The target is pullulanase from Neptunicella marina.

Target sequence: MLSTALLNGCAATSALTDFYQPKSHDDLYLRGGFTWWEADEAFKVEESADNVYSVKTELIADGQPYEFRFVDKDWTEGSNCGYLDKSNQIIEVNVPANTNCNSTNENFRFTPPSSGLYEFSIDFTDEDNPLTLVKKVN

Starting nanobody, numbered sequentially along the chain: EVQLVESGGGLVQAGESLRLSCAASGSISNAILLGWYRQPPGKQREGVAAITSGGRKIYAESVKGRFAISKANAKNTVYLQMNSLRPEDTAVYYCKVLRLSDDYWGQGTQVTVSS

A model of the two together, with the target as the first chain:
Amino acid sequence: MLSTALLNGCAATSALTDFYQPKSHDDLYLRGGFTWWEADEAFKVEESADNVYSVKTELIADGQPYEFRFVDKDWTEGSNCGYLDKSNQIIEVNVPANTNCNSTNENFRFTPPSSGLYEFSIDFTDEDNPLTLVKKVN
Amino acid sequence: EVQLVESGGGLVQAGESLRLSCAASGSISNAILLGWYRQPPGKQREGVAAITSGGRKIYAESVKGRFAISKANAKNTVYLQMNSLRPEDTAVYYCKVLRLSDDYWGQGTQVTVSS
């Protein structure tokens, strides 16, 4: 019933909406060891600010890094985001990292300084120069 | 292309142990994930245990403390030691190797735990 209302009433609105919508990156997942490298629906990004996409997860600080990237279900070129340069591989809390969304093997590494809830975000406000950021949620 | 062959499954009584092996036809040293999954009767396939590229081991909550994953890179083999088996552990067990964007699966080995 709810889906019928969405389908039937909006032909002209849908065309206008498509014309004015920014590029969407909400098909990305945070994927890494803590997701078994799967596209887990609990780790699908959500827009947390204008053209910034985020997901939160608990991490355990045991001195070992978590490897991760932002990538869609199919590892699609353009939606497969890792570090841009080796100097960007090690993520530090609150320090943005240059990101390459045509990545194949450039996984980020993050060693949490303390156990707790962390927010992982990818910022597309500059579509050509995305930034990855990890911060602890307080 | 990596081919995976599981072995070591079978019928055991509750409380007993089994060790599964997964022999890979090529190197596993560059895998980002080496894992065991299982599909219980009438249920979806679920993760059991995995080794990630940093050596971190992860386990499903239902098997923590009972199952242990390990690997031997020189033998291109991943192991699953399953102790204190329960009837709920009955499933087809699958080995998985993830290399970059490519995943490889074995054909599975049946584990049946009788009460």
């Amino acid at each position: 019933m709810l889906s019928t209302a969405l389908l039937n009433g909006c032909a002209a609105t849908s065309a206008l909406t498509d014309f004015y919508q920014p590029k969407s990156h909400d098909d990305l997942y945070l994927r890494g060891g803590f997701t078994w490298w799967e596209a887990d629906e609990a780790f699908k990004v959500e827009e947390s600010a204008d053209n910034v996409y985020s997901v939160k997860t608990e991490l355990i600080a045991d001195g070992q890094p978590y490897e991760f990237r932002f990538v869609d279900k199919d590892w699609t070129e353009g939606s497969n985001c890792g570090y841009l340069d080796k100097s960007n591989q090690i993520i530090e809390v609150n320090v943005p990292a240059n990101t390459n969304c045509n990545s194949t093997n450039e996984n980020f590494r993050f060693t949490p300084p303390s156990s707790g809830l962390y927010e992982f975000s990818i910022d597309f406000t500059d579509e050509d120069n995305p930034l990855t950021l990890v911060k602890k949620v307080n | 292309e990596v081919q995976l062959v599981e072995s070591g499954g079978g019928l055991v009584q509750a409380g007993e142990s089994l060790r599964l092996s997964c022999a890979a036809s090529g190197s596993i040293s560059n895998a980002i994930l080496l894992g065991w999954y299982r599909q219980p009767p009438g249920k979806q396939r679920e993760g059991v245990a995995a080794i990630t590229s940093g050596g971190r081991k992860i386990y499903a909550e239902s098997v923590k403390g009972r199952f242990a994953i390990s690997k031997a890179n020189a033998k291109n083999t991943v192991y699953l030691q399953m102790n204190s088996l329960r009837p709920e552990d009955t499933a087809v067990y699958y080995c998985k190797v993830l290399r970059l964007s490519d995943d490889y699966w074995g054909q599975g080995t049946q584990v049946t735990v009788s009460s």

All structures and binding effects described here are computed, and none has been measured.

## Variant 1: p.Ala50Leu

The binder's Ala50, in CDR2, rests against the target's Trp36. Would p.Ala50Leu be a gain or a loss for binding?

A large predicted loss, so the starting design remains the incumbent. No reliable complex emerges, probably because leucine needs more room than Trp36 leaves.

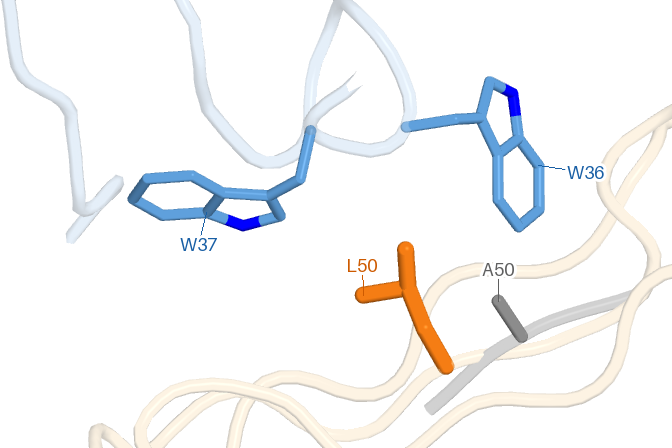
The p.Ala50Leu site beside Trp36 and Trp37, with the old side chain gray, the new one orange and target residues blue. These views use one predicted model apiece and draw its polar contacts as dashes; the text goes by what most predictions agree on, which may be fewer bonds.

## Variant 2: p.Ile32Leu and p.Ser101Pro

The binder's Ile32 (CDR1) touches target Trp37, and its Ser101 (CDR3) touches target Trp75. What happens to binding with p.Ile32Leu and p.Ser101Pro?

Predicted binding increases, and this variant becomes the incumbent. Leu32 reaches both tryptophans, while Pro101 only grazes Trp75. Leucine may fit the aromatic surface better and proline may steady the loop, but their contributions cannot be separated.

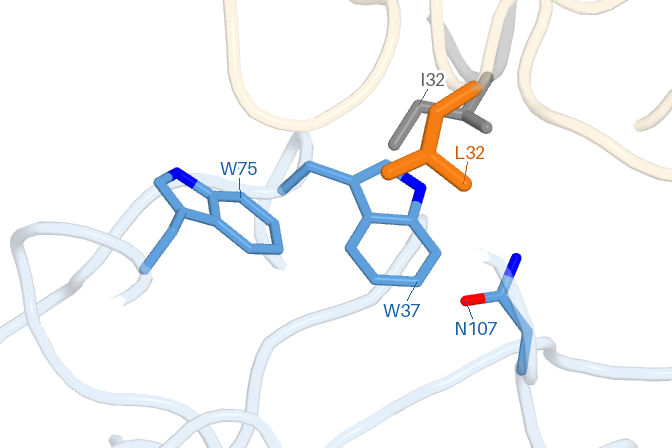
The p.Ile32Leu mutation with target Trp37, Trp75 and Asn107.

## Variant 3: p.Thr52Asn and p.Leu98Ile

The binder's Thr52 (CDR2) lies against target Gly33, and its Leu98 (CDR3) against target Trp37. What are p.Thr52Asn and p.Leu98Ile likely to do to binding?

Likely diminish it, by prediction, so neither is kept. Asn52 hydrogen-bonds to Trp37, and Ile98 touches Trp37 and Trp75. Elsewhere, the binder gains hydrogen bonds to target Glu38 and Trp75, but its Arg56 loses one to the target's Gln64 backbone. These contacts do not clearly explain the decline.

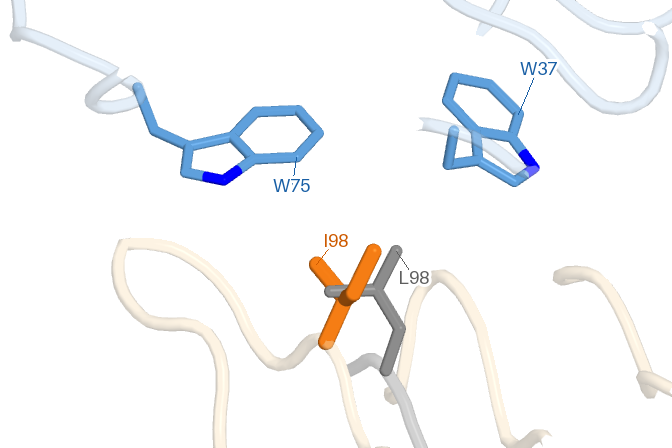
The p.Leu98Ile mutation with target Trp37 and Trp75.

## Variant 4: p.Gly54Ser and p.Ile58Lys

In the binder's CDR2, Gly54 brushes target Glu67 and Arg109, while Ile58 leans on target Trp36. Do p.Gly54Ser and p.Ile58Lys undermine what the incumbent does well?

Yes, they undermine predicted binding and are dropped. Ser54 meets Glu67 and Lys58 still touches Trp36, but the binder's framework Tyr37 loses Trp36 and its Thr52 loses target Gly33. A charge may suit this nonpolar patch poorly, or the loop may need glycine's flexibility.

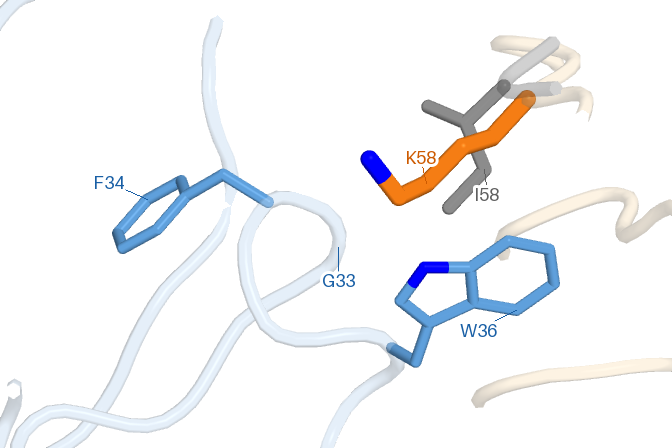
The p.Ile58Lys mutation with target Gly33, Phe34 and Trp36.

## Variant 5: p.Arg56Val

The binder's Arg56 (CDR2) forms a salt bridge with target Asp62, hydrogen-bonds to the Gln64 backbone and lies along Gln64 and Tyr66. Does p.Arg56Val make a better or a worse binder?

A worse one, as modelled, and the incumbent stays. Val56 touches target Glu67 instead. Despite new contacts elsewhere, the binder's Leu32, Leu33 and Thr52 lose target Trp37, Trp36 and Gly33, respectively. Arginine's reach and charge seem to hold the whole binder in position.

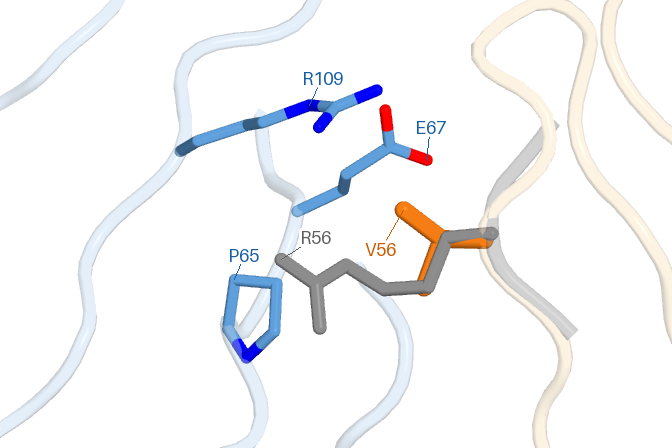
The p.Arg56Val mutation with target Pro65, Glu67 and Arg109, the old binder laid onto the new pose.

## Variant 6: p.Leu33Val

The binder's Leu33 (CDR1) contacts target Trp36 and Trp37. Would p.Leu33Val be a gain or a loss?

A large computed loss, and Leu33 stays. The prediction finds no convincing binding arrangement. Valine is also hydrophobic, but is probably too short to span both rings.

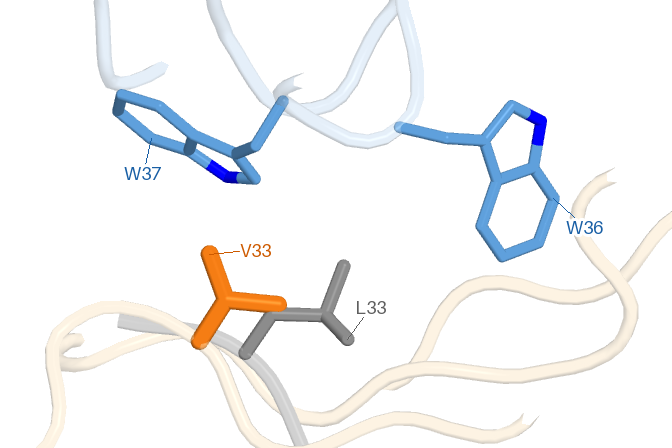
The p.Leu33Val site with target Trp36 and Trp37.

## Variant 7: p.Arg56Gly and p.Tyr59Phe

The binder's Arg56 engages target Asp62, Gln64 and Tyr66, while its Tyr59, also in CDR2, skims target Trp36. What happens with p.Arg56Gly and p.Tyr59Phe?

Predicted binding decreases sharply, and both are discarded. No dependable complex is found. Given the valine result, losing arginine is the likelier cause, though removing the tyrosine hydroxyl may contribute.

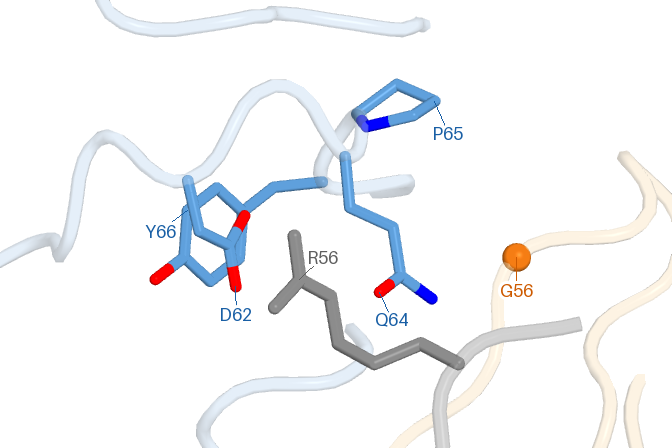
The p.Arg56Gly site with target Asp62, Gln64, Pro65 and Tyr66.

## Variant 8: p.Leu32Tyr

The binder's Leu32 sits against target Trp37 and Trp75. What is p.Leu32Tyr likely to do?

Likely diminish predicted binding, so leucine remains. Tyr32 keeps Trp37, bonding to it through its own backbone, touches target Asn107, and hydrogen-bonds to target Arg69 and the Thr104 backbone. It gives up Trp75, however. The new bonds may not repay the cost of fitting a bulky ring and displacing water from polar groups.

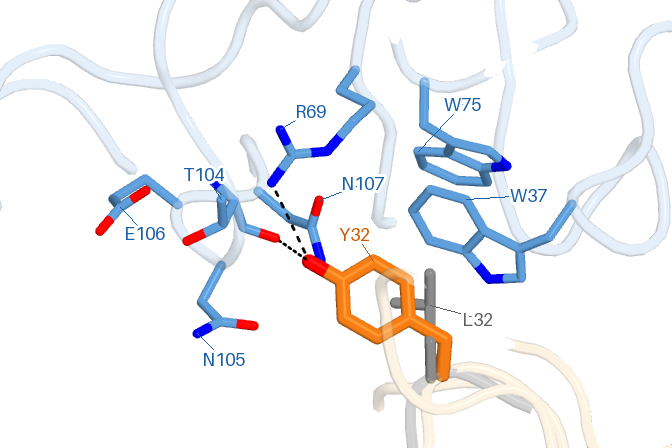
The p.Leu32Tyr mutation amid target Trp37, Arg69, Trp75, Thr104 and Asn107.

## Variant 9: p.Ala50Pro

The binder's Ala50 sets its methyl group against target Trp36. Does p.Ala50Pro undermine the incumbent?

Yes, severely in the prediction, and it is rejected. No trustworthy pose results. Like leucine, proline may crowd Trp36, and its ring could also distort the binder's backbone.

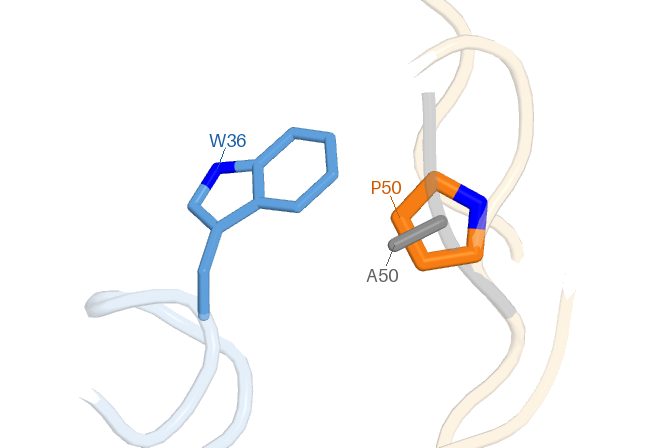
The p.Ala50Pro site beside target Trp36.

## Variant 10: p.Thr52Ser

The binder's Thr52 adjoins target Gly33. Does p.Thr52Ser make a better or a worse binder?

A better predicted binder, and the new incumbent. Ser52 hydrogen-bonds to target Trp37. Asparagine also made such a bond in a weaker variant, so the benefit may lie in offering a polar group with very little bulk.

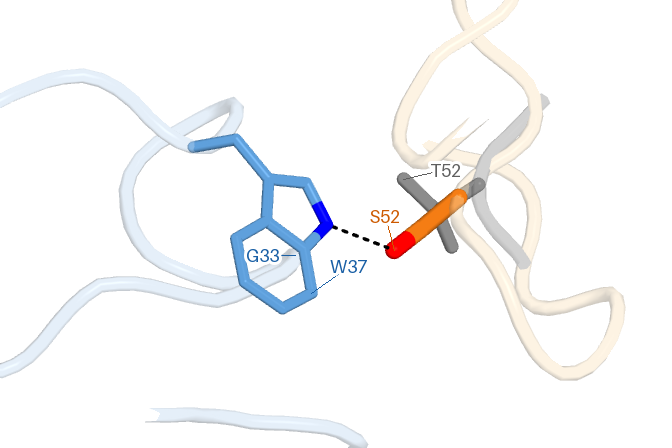
The p.Thr52Ser mutation with target Gly33 and Trp37.

## Variant 11: p.Leu32Met and p.Ser52Tyr

In the incumbent, Leu32 touches target Trp37 and Trp75, and both its backbone and Ser52 hydrogen-bond to Trp37. Would p.Leu32Met with p.Ser52Tyr be a gain or a loss?

A large predicted loss, and neither is retained. The complex cannot be modelled with confidence. Tyrosine plausibly overfills the space serine occupies, although methionine cannot be cleared of blame.

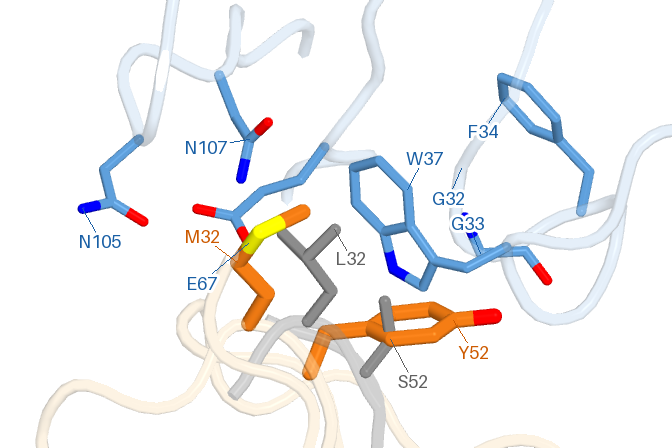
The p.Leu32Met and p.Ser52Tyr sites near target Gly33, Trp37, Glu67 and Asn107.

## Variant 12: p.Leu32Ala

The binder's Leu32 meets target Trp75 as well as Trp37, to which its backbone bonds. What happens with p.Leu32Ala?

Predicted binding stays about the same, and the incumbent keeps Leu32. Ala32 preserves both interactions with Trp37 but misses Trp75. The binder's Ser52 switches its hydrogen bond from Trp37 to target Glu67, and the backbones of its Gly54 and Arg56 gain bonds to target Glu67 and Gln64, respectively. These may compensate, suggesting that position 32 need not reach Trp75.

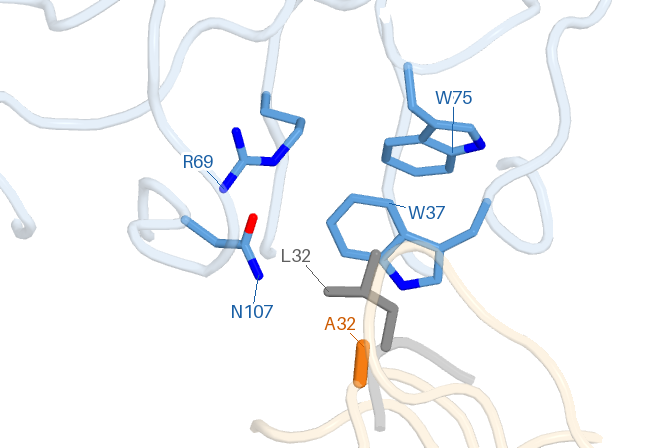
The p.Leu32Ala mutation with target Trp37, Arg69, Trp75 and Asn107.

## Variant 13: p.Ile58Leu and p.Leu100Pro

The binder's Ile58 touches target Gly33 and Trp36, and its Leu100 (CDR3) now rests on target Trp75. What are p.Ile58Leu and p.Leu100Pro likely to do?

Likely enhance binding, according to the prediction, and both enter the incumbent. Each new residue keeps the same partners, so the contacts do not explain the gain. Leucine may fit more snugly, or adjacent prolines may stiffen CDR3 against Trp75, but neither mutation is tested alone.

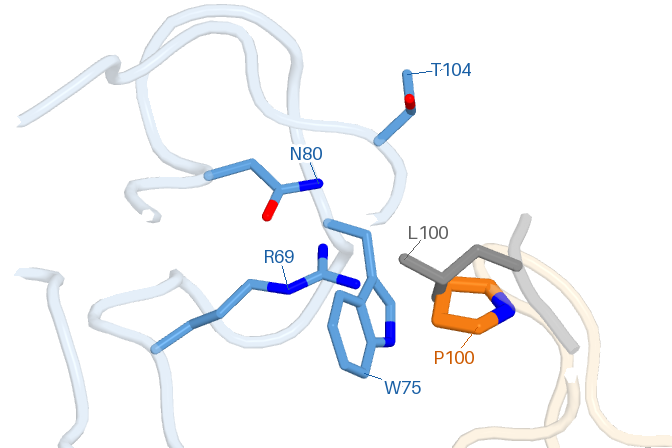
The p.Leu100Pro mutation with target Arg69, Trp75, Asn80 and Thr104.

## Variant 14: p.Leu34Val

The binder's Leu34 (CDR1) makes no lasting contact with the target. Does p.Leu34Val undermine the incumbent?

No, predicted binding keeps pace, though the mutation is not adopted. Val34 also stays clear of the target, which probably explains the tolerance.

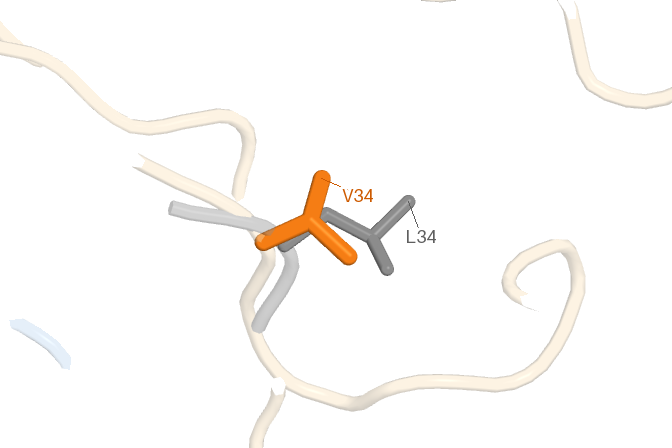
The p.Leu34Val site, with no target residue close enough to draw.

## Variant 15: p.Arg99Leu

The binder's Arg99 (CDR3) has no consistent partner on the target. Does p.Arg99Leu make a better or a worse binder?

Neither: predicted binding is comparable, and the incumbent stands. Leu99 finds no partner either, so the charge here appears dispensable.

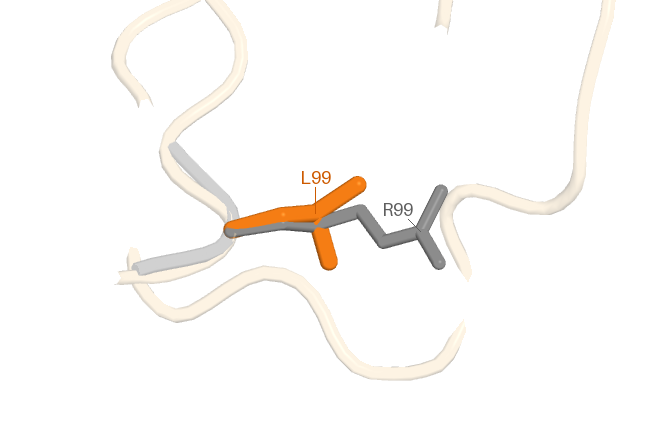
The p.Arg99Leu site, with no target residue near enough to show.

## What the predictions favor

The best design is variant 13, carrying p.Ile32Leu, p.Thr52Ser, p.Ile58Leu, p.Leu100Pro and p.Ser101Pro. It is predicted to bind far better than the starting nanobody, with a confidently modelled interface.

Final sequence: EVQLVESGGGLVQAGESLRLSCAASGSISNALLLGWYRQPPGKQREGVAAISSGGRKLYAESVKGRFAISKANAKNTVYLQMNSLRPEDTAVYYCKVLRPPDDYWGQGTQVTVSS

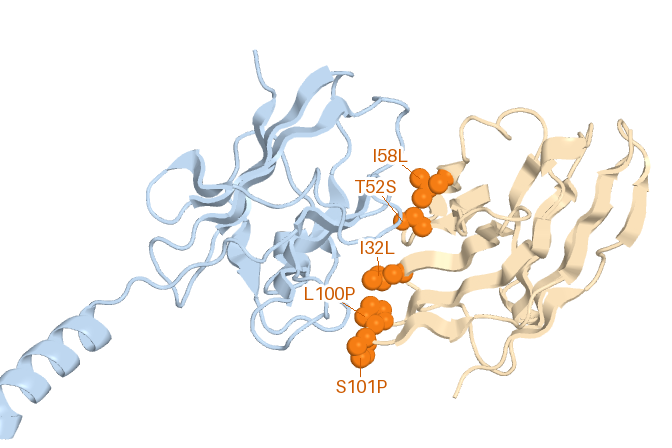
The final complex, with the target pale blue, the binder pale orange and side chains that differ from the start shown as orange spheres.

The predictions favor closely fitted, mostly nonpolar side chains against the target's loop tryptophans. The binder's Leu33, Tyr37, Ala50 and Leu58 meet Trp36, its Leu32, Leu33 and Leu98 meet Trp37, and its Leu32, Leu98, Pro100 and Pro101 cover Trp75. Position 33 favors leucine's reach, position 50 alanine's small size, and position 52 a compact serine. Position 32 accepts leucine or alanine.

Polar contacts complete the modelled interface. The binder's Arg56 pairs with target Asp62, bonds to the Gln64 and Pro65 backbones and rests on Tyr66. Its Lys96 pairs with target Glu38, and its Ser53 bonds to target Glu67 and Asn107, although neither binder position is varied.

The predictions argue against replacing Arg56, shortening Leu33, enlarging Ala50 or placing tyrosine at 32. Bulk at 52 and charge at 58 also look unfavorable, though that evidence comes from paired mutations. The substitutions at binder positions 34 and 99 matter little, and extra hydrogen bonds alone do not ensure better predicted binding.